The starting design is a 118-residue nanobody modelled against the protease YoaZ.

Target sequence: MTSKTVHLAVYDTLADWETGHATAWLARAGFTVRTVGTEAGKPVTTIAGIRIVPELALDELRPEDSALLILPGAEKYDEGDELAPFTAAARTFLDAGVPVAAICGATAGLAREGLLDDRAHTSAVSFYLAATGYAGAERYVEADAVTDGDLITAGPTEPVAFAREIFARLGAYEGKRDAWYRLFHDSDPAAFAELNG

Starting nanobody: QVQLVETGGGLVQPGGSLKLSCAASGSIVAFSSMGWYRQAPGKQRELVATMSYEGDTDSEDSVKGRFTISRDNAKNTVYLQMNSLKPEDTAVYYCNARGVSYPGRQYWGQGTQVTVSS

A model of the two together, with the target as the first chain:
Amino acid sequence: MTSKTVHLAVYDTLADWETGHATAWLARAGFTVRTVGTEAGKPVTTIAGIRIVPELALDELRPEDSALLILPGAEKYDEGDELAPFTAAARTFLDAGVPVAAICGATAGLAREGLLDDRAHTSAVSFYLAATGYAGAERYVEADAVTDGDLITAGPTEPVAFAREIFARLGAYEGKRDAWYRLFHDSDPAAFAELNG
Amino acid sequence: QVQLVETGGGLVQPGGSLKLSCAASGSIVAFSSMGWYRQAPGKQRELVATMSYEGDTDSEDSVKGRFTISRDNAKNTVYLQMNSLKPEDTAVYYCNARGVSYPGRQYWGQGTQVTVSS
């Protein structure tokens, strides 16, 4: 199945800096990015105070219509279970063989859902997830971002590595991903010519 | 919702001891640091001691050797053993926890009064 639609989950307190490299550059690669919130049309407010109006409600989201579900981090993942419906959707996606990418606090949500127990993953630091009580601690990898099959995870300071793993999983920027990474991660001026050539 | 609850404050004579305790509830993740600040009347809140998840400590010079911080990471609980208390230690003592994400969110307790007087 070759859906060209990528779904970005949006919710209150989402961390603005984490997913923009992925979503903007997937759009430039020809994917359609659509937002999914608890309720379509009801604004959510990011950490920065930016209001996002979701295009889809979560109960309208189906893995067969999607190439990828992206779960940004949010302060709400550190407390309570308000965002549990979004990590339950991640289970549905992974069960259907559709990729999920989660960053920062969203990895805590995946831990609570049991989705990290048998998969290689990363997060902000290994002990961040310890209070969740998840069974996956031995699968934690000290890396900027980790792909294990359909699951991509990253720490909060690694939006560029997160995006690169997503591009690789979806076949975006083939032959140019390393140049893209060097440009945005390292500010390598030679990478401009390679990316444009 | 994360809540920090302090216990162990009270009235004590100079040279005495108290042990403060602070348990965090409602958090589903570990904190990067937990610790204690204090505020005397008319003064700014000041650091007393903090401890990282991995055990690294930072403390104000005036309490070094007298106060000992410890954590129980499994219980999301931080302690402050205060020995050789002086009248100038009189303050409201606030529990603090800092989240892991950058920038880390801070959580504060309601505070517990410590009064050191004859």

Numbering runs sequentially along each chain and follows no antibody scheme. Every structure and outcome here comes from computation, with no affinity measured.

The nanobody sits across an acidic patch, target D78 and E79, and an aromatic pair, target F127 and Y128. CDR1 spans both: I28 lies against D78 and nearby R112, V29 against D78 and Y128, and A30 against F127. CDR2 brings Y53 and E54 to F127. In CDR3, V100 rests on Y128 and R105 forms a salt bridge with E79, which framework V2 also touches.

## Round 1: F31Y

F31Y adds a hydroxyl to a CDR1 ring that only grazes target F127. What it does, basically, is sharply reduce predicted binding. No reliable pose emerges, so contacts cannot explain the loss.

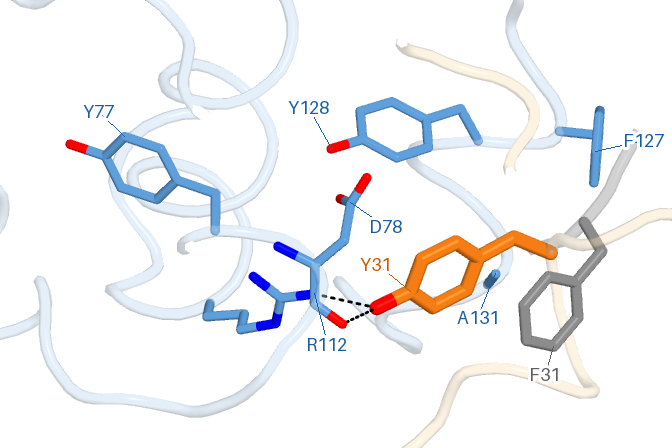
F31Y near target F127 and Y128, with the old side chain gray, the new one orange and target residues blue. Here and below, any dashes link polar atoms that lie close in one sampled model; some don't hold up in repeat predictions, and the text doesn't count them.

## Round 2: A30S and F31Y

F31Y now comes with A30S, at an alanine that touches target F127 and shares a backbone hydrogen bond with Y128. The pair's effect on binding is a probable severe impairment. The pose is again uncertain, and since F31Y did that alone, we learn little about the serine.

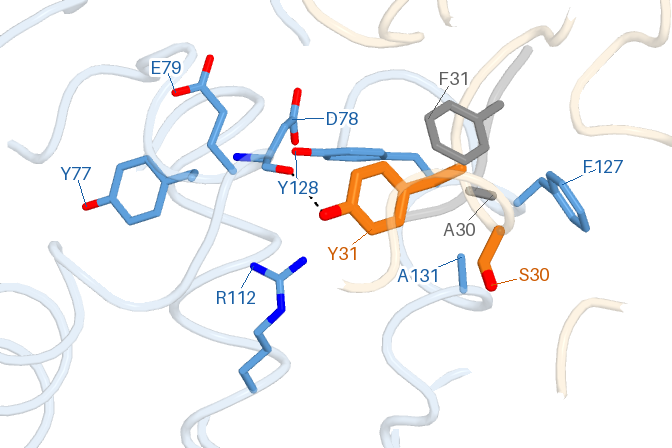
A30S and F31Y near target F127, Y128 and A131.

## Round 3: V29S

V29S puts a small polar side chain where CDR1's valine lies against target D78 and Y128. For predicted binding, it is beneficial, and it enters the working design. S29 hydrogen-bonds to target D78 and R112, and the I28 backbone gains a bond to R112, although I28 loses its bond to target T132 and V2 leaves E79. A hydroxyl probably suits these charged neighbours better than a methyl group.

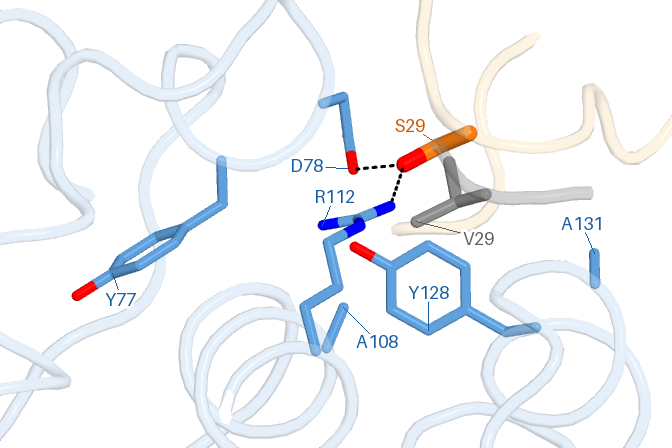
V29S beside target D78, R112 and Y128.

## Round 4: Y107K

Y107K places a positive charge at the end of CDR3, where the tyrosine brushes target E79. Its computed effect is strongly unfavorable. The nanobody has no dependable placement, leaving the cause unclear, but a nearby acid is evidently not enough to recommend lysine.

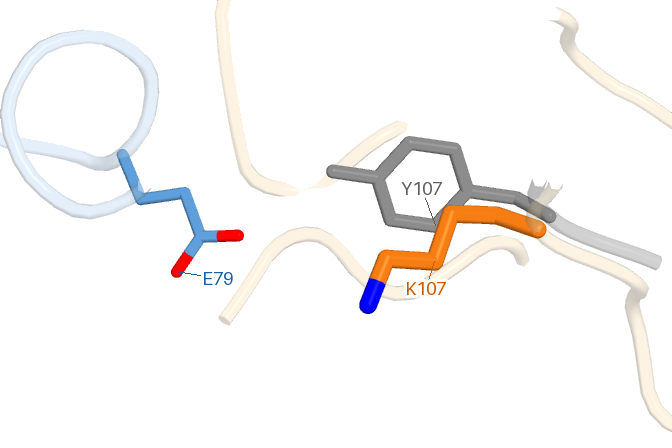
Y107K near target E79.

## Round 5: S27D and I28F

S27D and I28F alter adjacent CDR1 residues. Both originals hydrogen-bond to the target's D78 backbone, and I28 also nestles against D78, G80 and R112. The takeaway is that predicted binding deteriorates badly. D27 only skims the surface, F28 lies on target E79, and S29 trades its side-chain bond to D78 for a backbone one. Charge repulsion or the larger ring could be responsible.

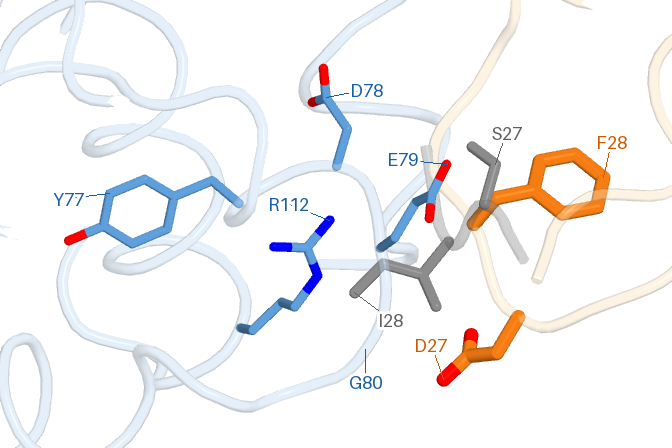
S27D and I28F near target D78, E79, G80 and R112.

## Round 6: S29N and Y107N

S29N lengthens the side chain bonded to target D78 and R112, while Y107N replaces the ring grazing E79. With these mutations, modelled affinity falls steeply, and no convincing pose remains. Asparagine may be too large at position 29, but either mutation could account for the loss.

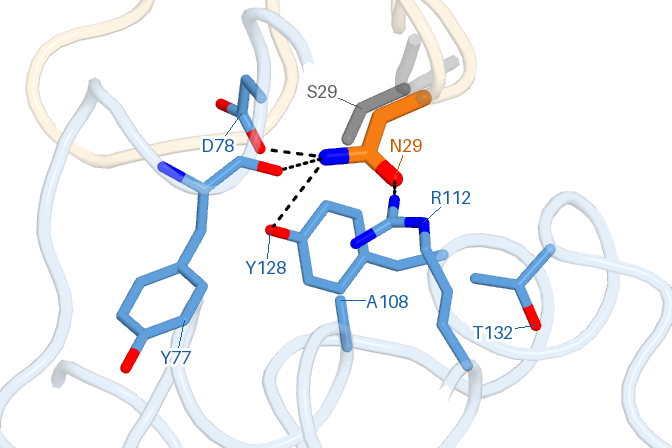
S29N beside target D78, R112 and Y128.

## Round 7: V100I

V100I adds a carbon to the CDR3 valine, which now rests on both target F127 and Y128. What this does is reduce predicted binding. Isoleucine touches the same rings, so the contacts offer no explanation; perhaps valine already fills the available space.

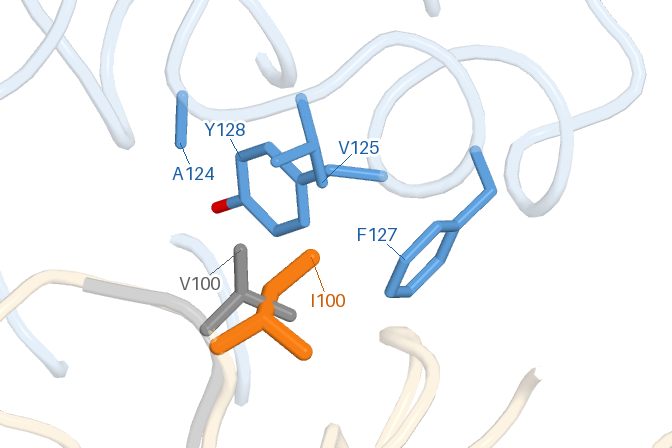
V100I against target F127 and Y128.

## Round 8: S101N and Y107L

S101N and Y107L change two lightly engaged CDR3 residues, the serine near target C104 and P156 and the tyrosine near E79. The result is a probable improvement in binding, and both join the working design. N101 packs against target C104, Y128 and P156 and hydrogen-bonds to Y128. L107 makes no lasting contact, while binder V2 returns to E79. Asparagine's longer reach looks like the reason, though this round cannot separate the two.

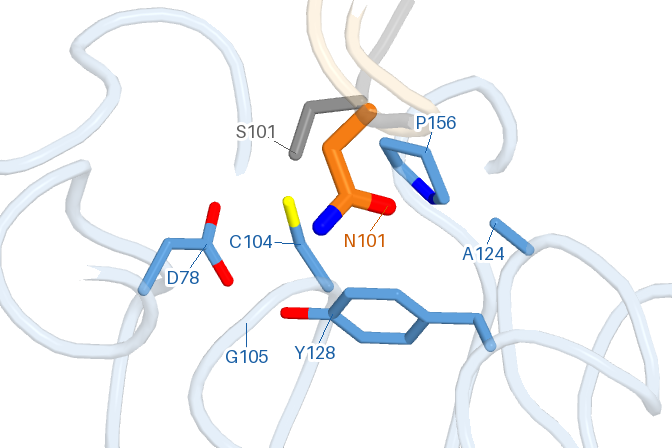
S101N among target C104, Y128 and P156.

## Round 9: Q106E

Q106E puts an acid at a CDR3 position with no persistent target contact. For predicted binding, it is about neutral, and the working design keeps glutamine. E106 also stays off the target, and a new contact between binder Y102 and target T157 brings no clear benefit.

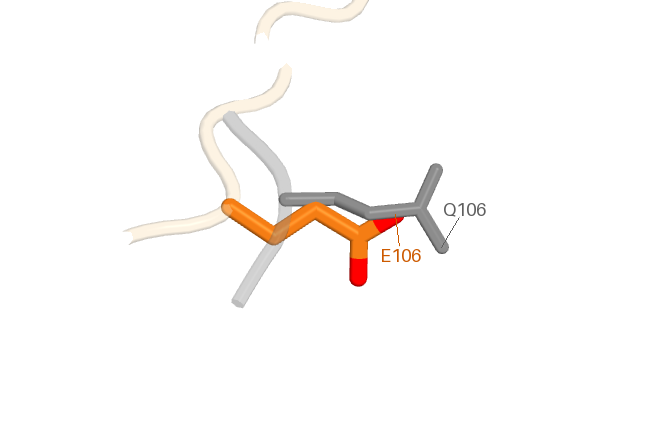
Q106E, with no target residue close enough to draw.

## Round 10: A30F

A30F swaps the CDR1 methyl group against target F127 for an aromatic ring. The computed effect on binding is very unfavorable. There is no trustworthy pose to inspect, but the loop may sit too close to the target to accommodate a ring.

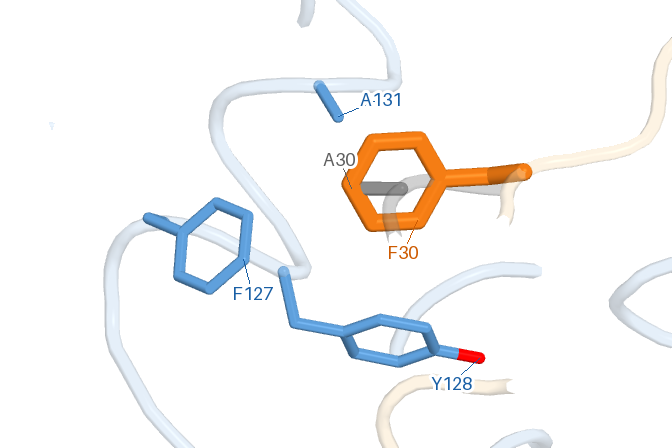
A30F near target F127, Y128 and A131.

## Round 11: G99S

G99S gives a side chain to a CDR3 glycine that has no regular contact with the target. The takeaway here is that predicted binding improves, and the working design takes the serine. S99 makes no steady contact either, so the interface does not explain the gain. It may restrict the loop to a useful shape.

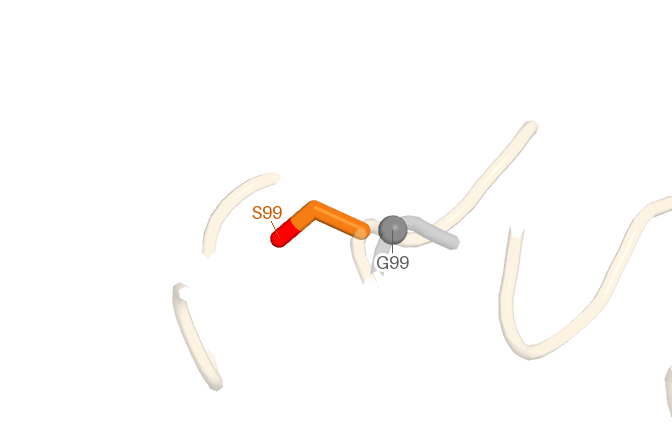
G99S, with no target residue close enough to draw.

## Round 12: V100T

V100T replaces a methyl with a hydroxyl on the valine lying against target F127 and Y128. With this change, expected affinity falls a long way. T100 still touches both rings, but in CDR1, I28 loses target D78 and G80 while A30 picks up D78. Since threonine is nearly valine's shape, polarity is the likely problem. Taken with V100I, this suggests that both size and hydrophobicity matter.

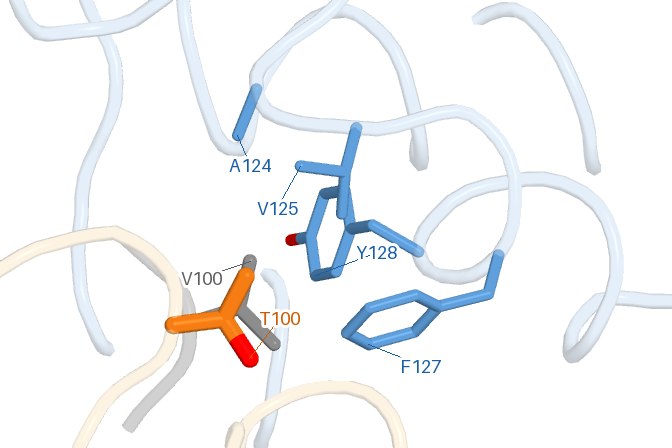
V100T against target F127 and Y128.

## Round 13: R98G

R98G removes a side chain at the base of CDR3 that makes no sustained target contact. What it does, in the prediction, is greatly weaken binding. G98 stays off the target too, yet I28 again leaves target D78 and G80 as A30 meets D78. The arginine may support the loops from within the nanobody, or glycine may make CDR3 too flexible.

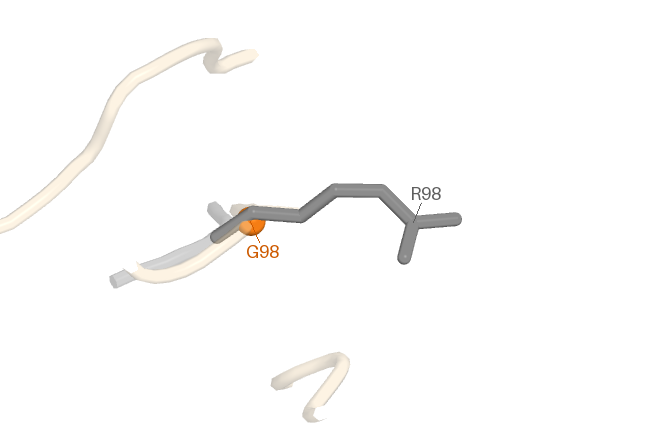
R98G, with no target residue close enough to draw.

## Round 14: Y53F and Y102W

Y53F takes the hydroxyl from the CDR2 ring on target F127, and Y102W enlarges a CDR3 ring. In the working design, Y102 packs against target W17, I47, E75 and C104 and hydrogen-bonds to the backbone of A74 and E75. The outcome is a probable major impairment of binding, with no reliable pose. Tryptophan may fit poorly and lacks tyrosine's hydroxyl, but Y53F could also contribute.

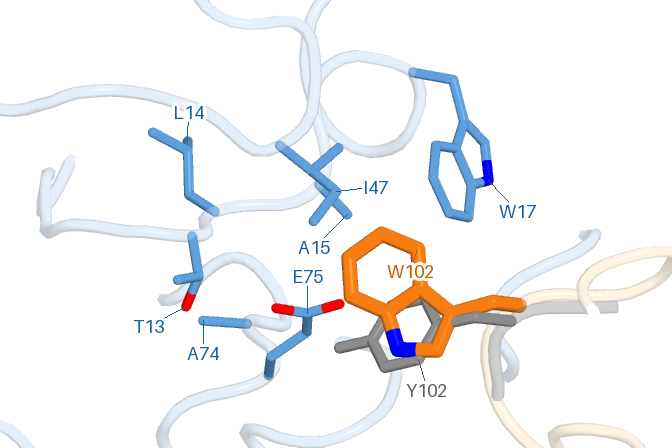
Y102W among target W17, I47, A74 and E75.

## Round 15: Q106E

Q106E returns, now alongside S99, with the glutamine still lacking any steady target contact. For predicted binding, it is strongly detrimental. E106 stays clear of the target, but I28 loses target D78 and G80, while A30 gains D78 and V2 gains a backbone hydrogen bond to E79. Only G99S distinguishes this from round 9, so the two positions may be coupled through loop shape, though prediction variability could play a part.

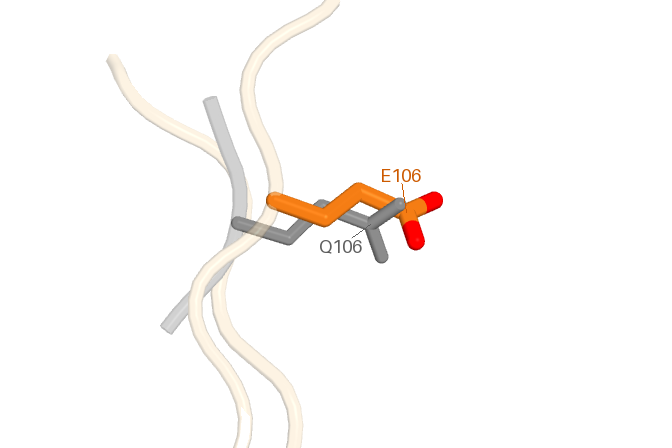
Q106E, with no target residue near enough to show.

## Round 16: Y53P

Y53P puts proline in CDR2 where the tyrosine leans on target F127. Its modelled effect on binding is heavily unfavorable. P53 still touches F127, but CDR1 rearranges: I28 leaves target D78 and G80, the S27 backbone bonds to D78, and S29 reaches A131. Losing the broad ring or constraining the backbone may tilt the nanobody.

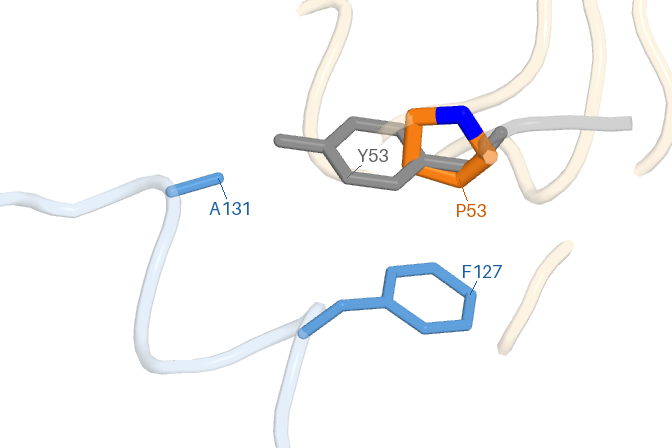
Y53P near target F127 and A131.

## Round 17: N101S

N101S restores serine where asparagine packs against target C104, Y128 and P156 and hydrogen-bonds to Y128. The takeaway is that predicted binding deteriorates, so N101 stays. Serine only brushes the target, and neighbouring Y102 loses its contact with C104 and its bonds to the A74 and E75 backbone. With L107 unchanged, this isolates a benefit from asparagine, probably including help in seating Y102.

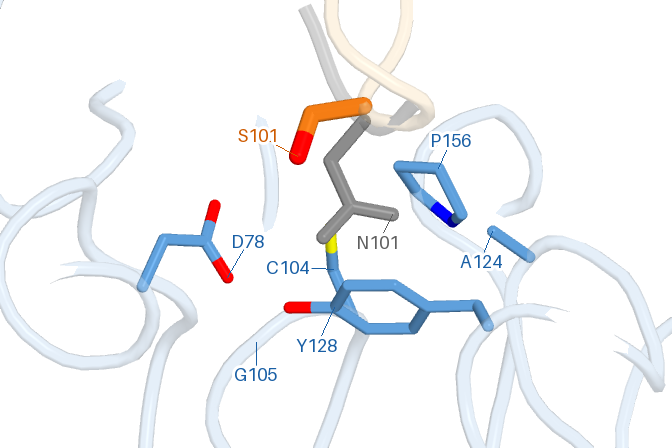
N101S among target C104, Y128 and P156.

## The resulting design

The best design carries V29S, G99S, S101N and Y107L. Its predicted binding is far better than the starting nanobody's, and its interface is modelled with confidence.

Final nanobody: QVQLVETGGGLVQPGGSLKLSCAASGSISAFSSMGWYRQAPGKQRELVATMSYEGDTDSEDSVKGRFTISRDNAKNTVYLQMNSLKPEDTAVYYCNARSVNYPGRQLWGQGTQVTVSS

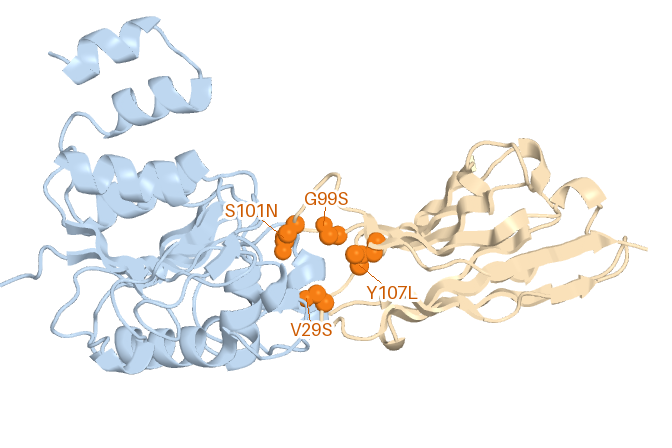
The final complex, with the target pale blue, the nanobody pale orange and side chains that differ from the start as orange spheres.

In CDR1, the predictions favor a small hydrogen-bonding residue, S29, at target D78 and R112, with I28 seated against D78, G80 and R112. Several much poorer variants lose I28's hold on D78 and G80 even when the mutation lies in another loop. Against target F127 and Y128, they favor compact nonpolar side chains, A30 and V100, with the Y53 ring alongside. Further along CDR3, they favor an amide at 101 that reaches target Y128, and retain a tyrosine at 102 that packs by W17 and I47 and bonds to the target backbone. Binder R105 supplies a positive charge, now paired with target E75. Away from the contacts, R98, S99 and Q106 are the preferred combination.

The predictions argue against extra bulk at binder positions 30 and 100, an added hydroxyl at 31 or 100, proline at 53, glycine at 98, lysine at 107, and glutamate at 106 once S99 is present. The paired changes at 27 and 28, 29 and 107, and 53 and 102 are also disfavored, though none of those losses can be assigned to a single mutation.